# Shaping a nanobody against a Caudoviricetes virion structural protein

The site on this virion structural protein from Caudoviricetes poses a mixed chemical problem. Its strands and loops offer backbone groups that need well-aligned hydrogen-bond partners, set among acidic, basic and hydrophobic side chains. A binder has to cover the nonpolar patches without leaving polar groups buried and unpaired.

Target sequence: MAAVALNTFKTIRHNLTNSTVGIYTAPIGVASIIVSAQIANISTGNTTYLATFSHFRTEGGQFDLIKDGGIPVKDALSPLTGRLVLETDDEIRVSSNENGVLQITMSVLETAKG

Starting nanobody sequence: QVQLVESGGGLVQAGGSLRLSCAASGADFSRYSMTWFRQAPGKEREFVAAVSPSGKLTTYLPSVKGRFTISRDNAKNTVYLQMSSLKPEDTAVYYCGGKESFGNRDEDFVDYWGQGTQVTVSS

Here is the predicted structure of the unmutated complex.
């Protein structure tokens, strides 16, 4: 059995859709920290589009960190003001008011719990 | 790398039951959400079920909810799909997959796929 790295950095990339979808579920055996996230409006018109970025947990359900946050064209939104810790099975969920116009890039640190 | 091998498929009469297994090898099985997809002849691959890394959260295609149960045994690195009350429309190749997100049903976000196992339900 190969040794598991103590720290793993991951980049999660996703196109937002008008349905709420999960983009990252915290695994067993690691502490997961969302280090940064940026949602960009990549459309070519002049329309501001709305993003929702949420934390989901079985108990208590979904809590929105940003709900319907407006992102003008040629601009981006950071839904986090600091780091966000996820417990096992917690999920980051995203949605937009329109398909194919917003993209998220999110950096995650996974550290072994010991 | 995770390698996935499905088994348990076969021919069964409508109303019958089958249990599919998906044996995983390689590191990090318990770190992934696991999923089953199926593909009927001439159709696109469709989501069937998913289970979270701990096994506590499950979600299902509406047409199979109540008939199929996904589960996992992290000690055995195995995912199961218990199928009951089978219908001819359940006929398909069933694929096991591993993904980073429990709540994403998009096949493009499945990182690892098995080779599939055929399920045929006769009327």
């Amino acid at each position: 059995m190969a040794a598991v790295a103590l720290n793993t950095f991951k980049t999660i990339r996703h196109n937002l859709t008008n349905s709420t979808v999960g983009i990252y579920t915290a695994p067993i055996g690691v502490a997961s920290i969302i280090v940064s996230a940026q949602i960009a409006n990549i459309s070519t018109g002049n329309t501001t589009y709305l993003a929702t970025f949420s934390h989901f947990r079985t108990e208590g359900g979904q809590f929105d960190l940003i709900k319907d946050g407006g992102i003008p064209v040629k601009d981006a939104l950071s839904p986090l003001t600091g780091r966000l810790v996820l417990e096992t099975d917690d999920e980051i969920r995203v949605s937009s008011n329109e398909n194919g116009v917003l993209q998220i890039t999110m950096s995650v640190l996974e550290t072994a719990k010991g | 790398q995770v390698q996935l091998v499905e088994s348990g498929g076969g021919l069964v009469q409508a109303g019958g039951s089958l249990r599919l297994s998906c044996a995983a090898s390689g590191a990090d099985f318990s770190r992934y959400s696991m999923t089953w997809f199926r593909q009927a002849p001439g159709k696109e691959r469709e989501f069937v079920a998913a289970v979270s890394p701990s096994g506590k959260l499950t979600t299902y295609l509406p047409s199979v909810k109540g008939r199929f149960t996904i589960s996992r045994d992290n000690a055995k690195n195995t995912v199961y799909l218990q199928m009951s009350s089978l219908k001819p429309e359940d006929t398909a190749v069933y694929y096991c997959g591993g993904k980073e997100s429990f709540g994403n049903r998009d096949e493009d976000f499945v990182d690892y796929w098995g080779q599939g196992t055929q399920v045929t339900v006769s009327s």

Numbering is sequential along each chain rather than by an antibody scheme. All structures and binding effects here were computed, and only experiments could confirm them.

In the starting model, CDR1 reached target P27 and E110, CDR2 met target D89 and its surroundings, and CDR3 lay along target G22 to T25. Each step mutated the running best, and every mutation belongs to the nanobody.

## L57R

With L57R in CDR2, the ranking was essentially unchanged. Leucine had rested against target T58. Arginine hydrogen-bonded to T58, touched target F56 and formed a salt bridge with target E91, but it also approached target R93. Repulsion there may have offset the gains, and the starting design remained the running best.

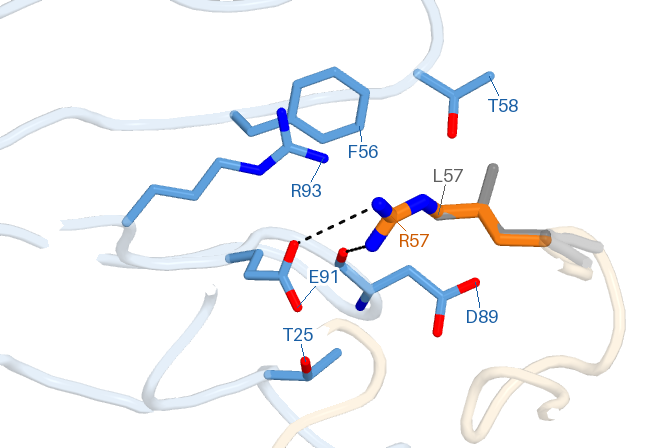
L57R near target F56, T58, E91 and R93, with the old side chain in gray, the new one in orange and target residues in blue. Each close-up shows one of several predicted models, with close polar atoms joined by dashes; a bond that most other predictions lack is treated as absent in the text.

## S52T

S52T in CDR2 ranked higher and became the running best. Threonine kept serine's hydrogen bond to target D89 and also packed against that residue, so its extra methyl group plausibly improved the fit. Elsewhere, nanobody L57 reached target F56, while nanobody E100 stopped packing against target K10 but kept its salt bridge.

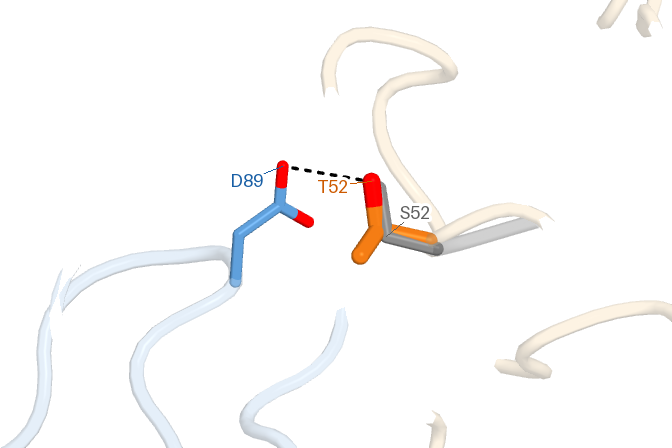
S52T beside target D89.

## E100T

Predicted affinity decreased with E100T in CDR3, which was set aside. Glutamate had made a salt bridge with target K10 and a backbone hydrogen bond with target T25. Threonine cannot form the salt bridge, but the variant could not be placed reliably, leaving the cause uncertain.

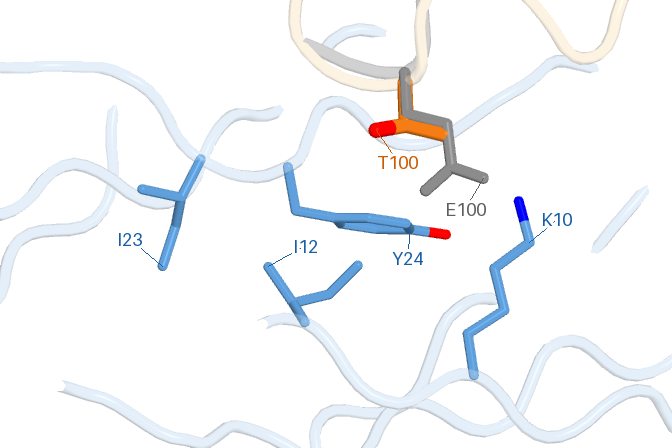
E100T near target K10, I12 and Y24.

## P53I, S54T and F102G

Combining P53I and S54T in CDR2 with F102G in CDR3 was computed to be strongly unfavorable, and none was kept. P53 had lain against target T25, P27 and I28, S54 had hydrogen-bonded to target D89, and F102 had covered T25 while its backbone bonded to T25 and target E91. No dependable binding mode emerged. Losing proline's rigidity or the aromatic ring could have mattered, but these effects were not separated.

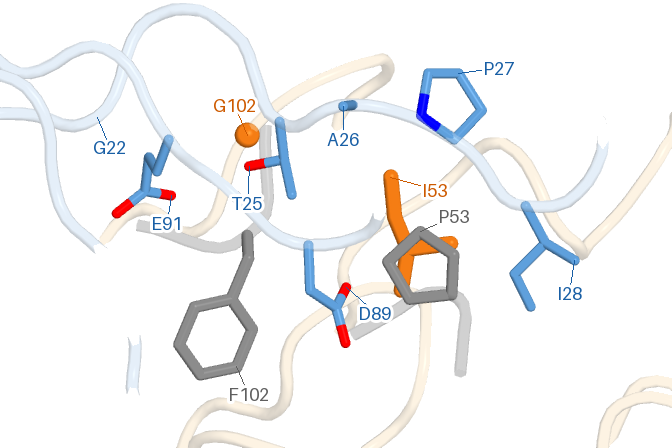
P53I and F102G near target T25, P27, I28 and E91.

## S30G and E100G

S30G in CDR1 with E100G in CDR3 ranked far higher, giving a new running best. S30 had only grazed target I28, whereas G30 formed a backbone-to-backbone hydrogen bond with it. G100 gave up the salt bridge to target K10 but kept the backbone bond to target T25. Nanobody S101 traded hydrogen bonds to target I23 and E91 for packing against target G22 and Y24. Glycine's flexibility may have let the loops settle better, though neither mutation can be credited alone.

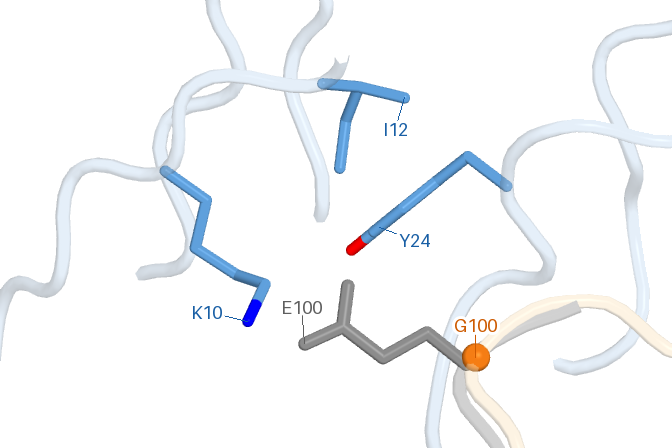
E100G near target K10, I12 and Y24.

## S33H and F109Y

Predicted affinity decreased sharply with S33H in CDR1 and F109Y in CDR3, so both were dropped. S33 had brushed target T25, and F109 had packed against target H14. Either larger side chain might have crowded the interface, but the model was too uncertain to show this.

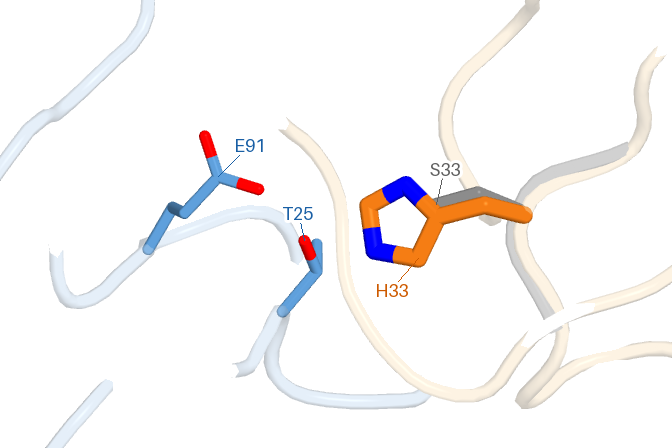
S33H laid onto the earlier design's pose, near target T25 and E91.

## R31Y and G103F

R31Y in CDR1 with G103F in CDR3 ranked far lower and was not adopted. R31 had formed a salt bridge with target E110, despite sitting near the like charge of target K10. Tyrosine retained only the packing against target P27. F103 reached target T20, V21 and R93 and kept the backbone bond to target E91, but lost glycine's backbone bond to target G22. Nanobody N104 and F109 gained contacts while L57 left target T58, suggesting a shifted fit that did not repay the lost polar interactions.

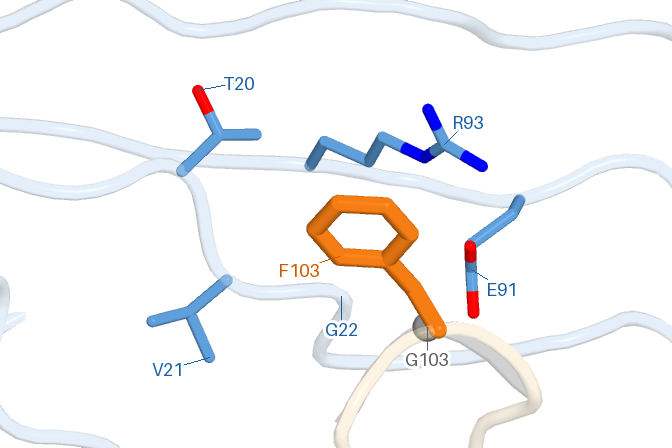
G103F among target T20, V21, G22, E91 and R93.

## G103F

On its own, G103F was computed to be strongly unfavorable, leaving the running best in place. The ring now lay against target F56, E91 and R93. The backbone bond to target G22 disappeared, as did the packing of nanobody F102 on target T25. In this background, accommodating the ring seemed to disturb CDR3.

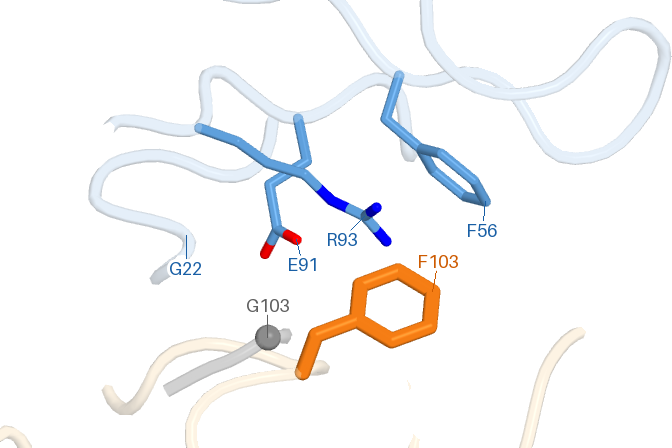
G103F near target G22, F56, E91 and R93.

## S54M and G100L

The pairing of S54M in CDR2 and G100L in CDR3 ranked far lower and was discarded. Methionine removed the hydroxyl that had bonded to target D89, and leucine added bulk where the backbone met target T25. Either could have been costly, but no reliable complex was predicted.

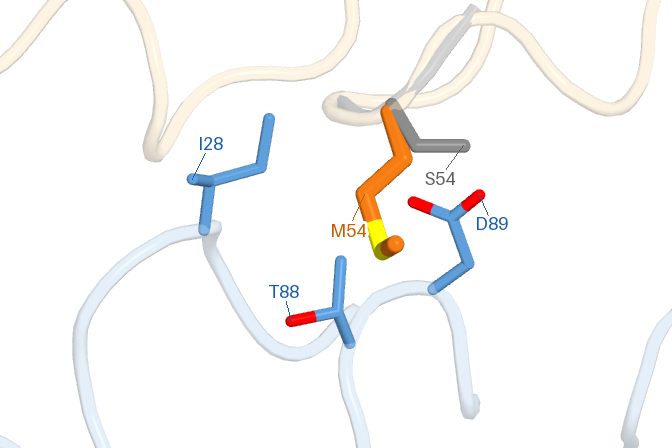
S54M laid onto the earlier design's pose, near target I28, T88 and D89.

## G100E and N104I

With G100E and N104I in CDR3, predicted affinity decreased steeply, and neither was retained. G100 had bonded to the backbone of target T25, and N104 had rested on target V21. Restoring glutamate offered target K10 a partner again, but the uncertain placement left it unclear whether that salt bridge returned or which mutation was responsible.

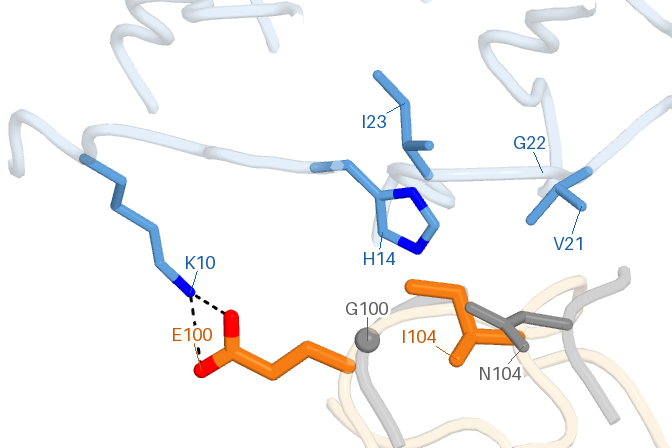
N104I and G100E near target K10, H14, V21 and G22.

## T52N and G103I

T52N in CDR2 with G103I in CDR3 ranked far lower and was set aside. T52 had both packed against and bonded to target D89, while G103 had made backbone bonds to target G22 and E91. Asparagine has a different reach and branched isoleucine restricts the backbone, so either might have disrupted those bonds. There was no trustworthy model to check.

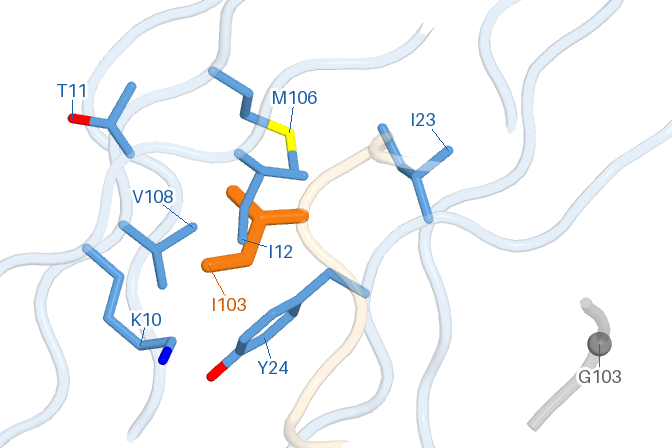
G103I laid onto the earlier design's pose, near target K10, I12, I23 and Y24.

## L57Y and F109I

L57Y in CDR2 plus F109I in CDR3 was computed to be highly unfavorable, and the running best stood. Leucine had fitted against target F56 and T58, and phenylalanine against target H14. One side chain grew and the other lost its ring, but without a credible binding mode neither could be singled out.

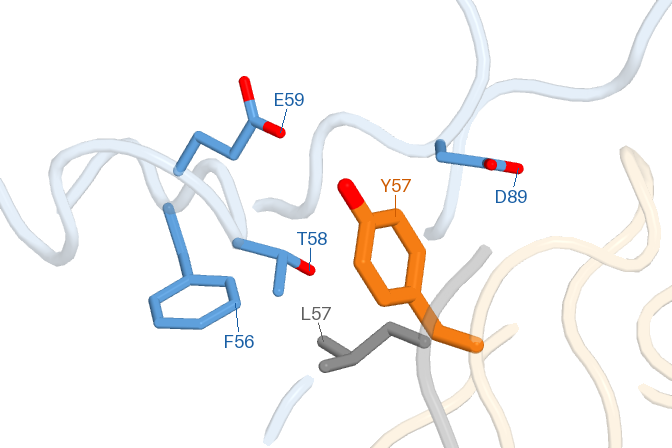
L57Y near target F56, T58 and D89.

## G100T

G100T in CDR3 ranked lower and was not kept. The backbone bond to target T25 survived, but nanobody S101 lost its packing on target Y24, and N104 lost its packing on target V21. Threonine added no contact of its own and may have altered the loop's shape.

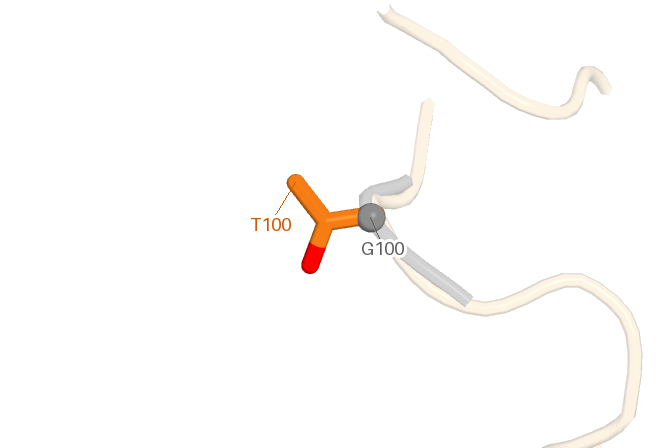
G100T, with no target residue close enough to be drawn.

## R31Y, G100T and G103F

Predicted affinity increased with R31Y, G100T and G103F together, making this the running best. Y31 packed against target P27 and E110 and hydrogen-bonded to both K10 and E110, exchanging a salt bridge for neutral bonds free of charge repulsion. F103 lay against target T20 and R93 while preserving the backbone bonds to G22 and E91. T100 kept the bond to target T25, although nanobody S101 and N104 lost some packing.

G100T and G103F had each ranked lower alone, and R31Y with G103F had also ranked lower. Adding G100T to that pair reversed its outcome, perhaps because threonine favored a loop shape that accommodated the ring without sacrificing the G22 bond.

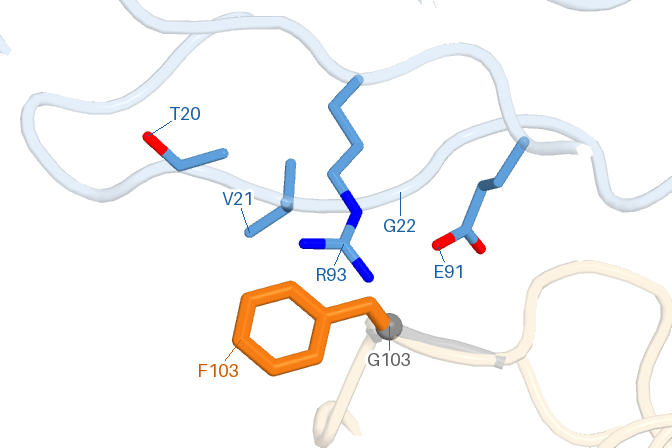
G103F among target T20, V21, G22, E91 and R93.

## D28T and D111L

D28T in CDR1 with D111L in CDR3 was computed to be roughly neutral and was not carried forward. D28 had only skimmed target I28, and T28, D111 and L111 made no persistent target contact. Both positions appeared peripheral.

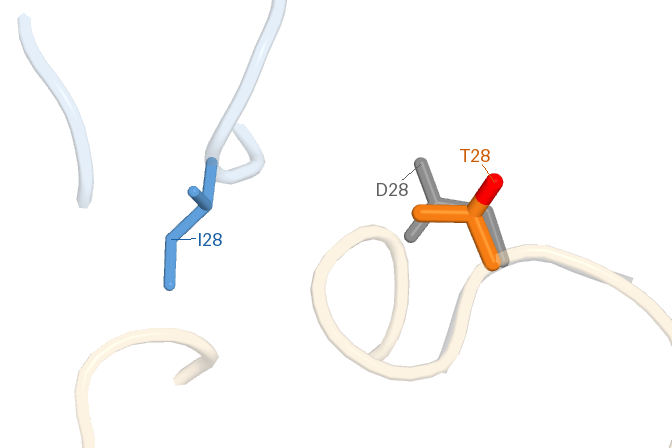
D28T near target I28.

## G30L and T100Y

G30L in CDR1 with T100Y in CDR3 ranked far lower, so the running best was retained. Both positions had bonded through the backbone, to target I28 and T25 respectively. Large side chains may have obstructed that close approach, though the variant could not be positioned with confidence.

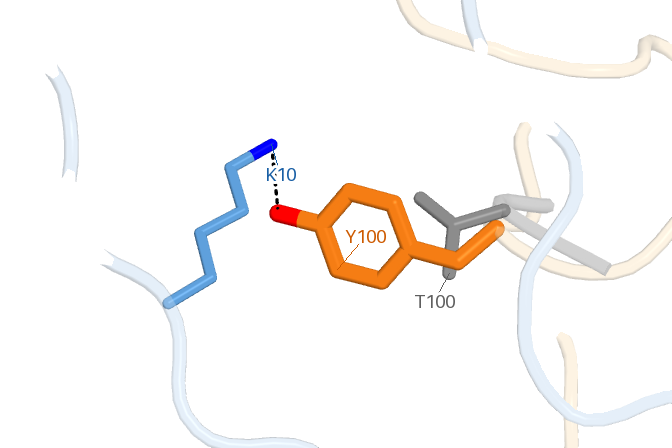
T100Y near target K10.

## What this target wants from a binder

The best design overall carried S30G, R31Y, S52T, E100T and G103F. It ranked far higher than the start, and its interface was predicted with confidence.

Final nanobody sequence: QVQLVESGGGLVQAGGSLRLSCAASGADFGYYSMTWFRQAPGKEREFVAAVTPSGKLTTYLPSVKGRFTISRDNAKNTVYLQMSSLKPEDTAVYYCGGKTSFFNRDEDFVDYWGQGTQVTVSS

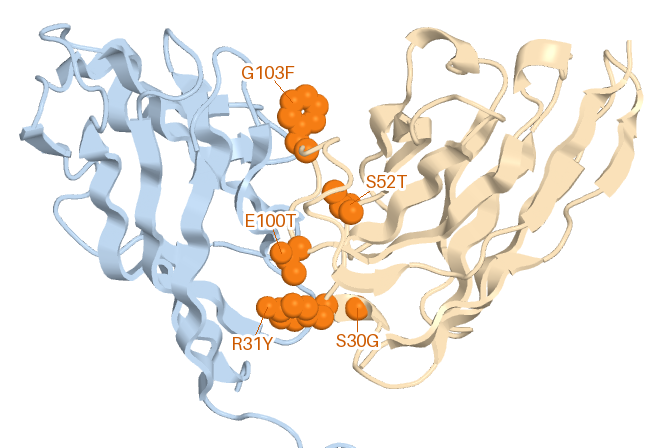
The whole final complex, with the target in pale blue, the nanobody in pale orange and side chains that differ from the start as orange spheres.

The predictions favored a CDR3 whose residues 100 to 103 bonded to target G22, T25 and E91, largely through the backbone. Aromatic side chains covered the adjoining surface, with nanobody F102 on target T25, F103 on T20 and R93, and F109 on H14. In CDR1, they favored glycine at 30 against target I28 and tyrosine at 31 between target K10 and E110. In CDR2, they favored the small hydroxyl residues T52 and S54 at target D89, flanked by nonpolar P53 and L57, though several of these positions were varied only in combination.

The modelled trends argued against bulky hydrophobic residues at nanobody positions 30, 54 and 100, again on evidence from combined mutations, and against gaining packing at the expense of backbone bonds. An added salt bridge beside a like charge brought no predicted benefit. Y31, T100 and F103 were favored as a set, and should not be expected to help individually.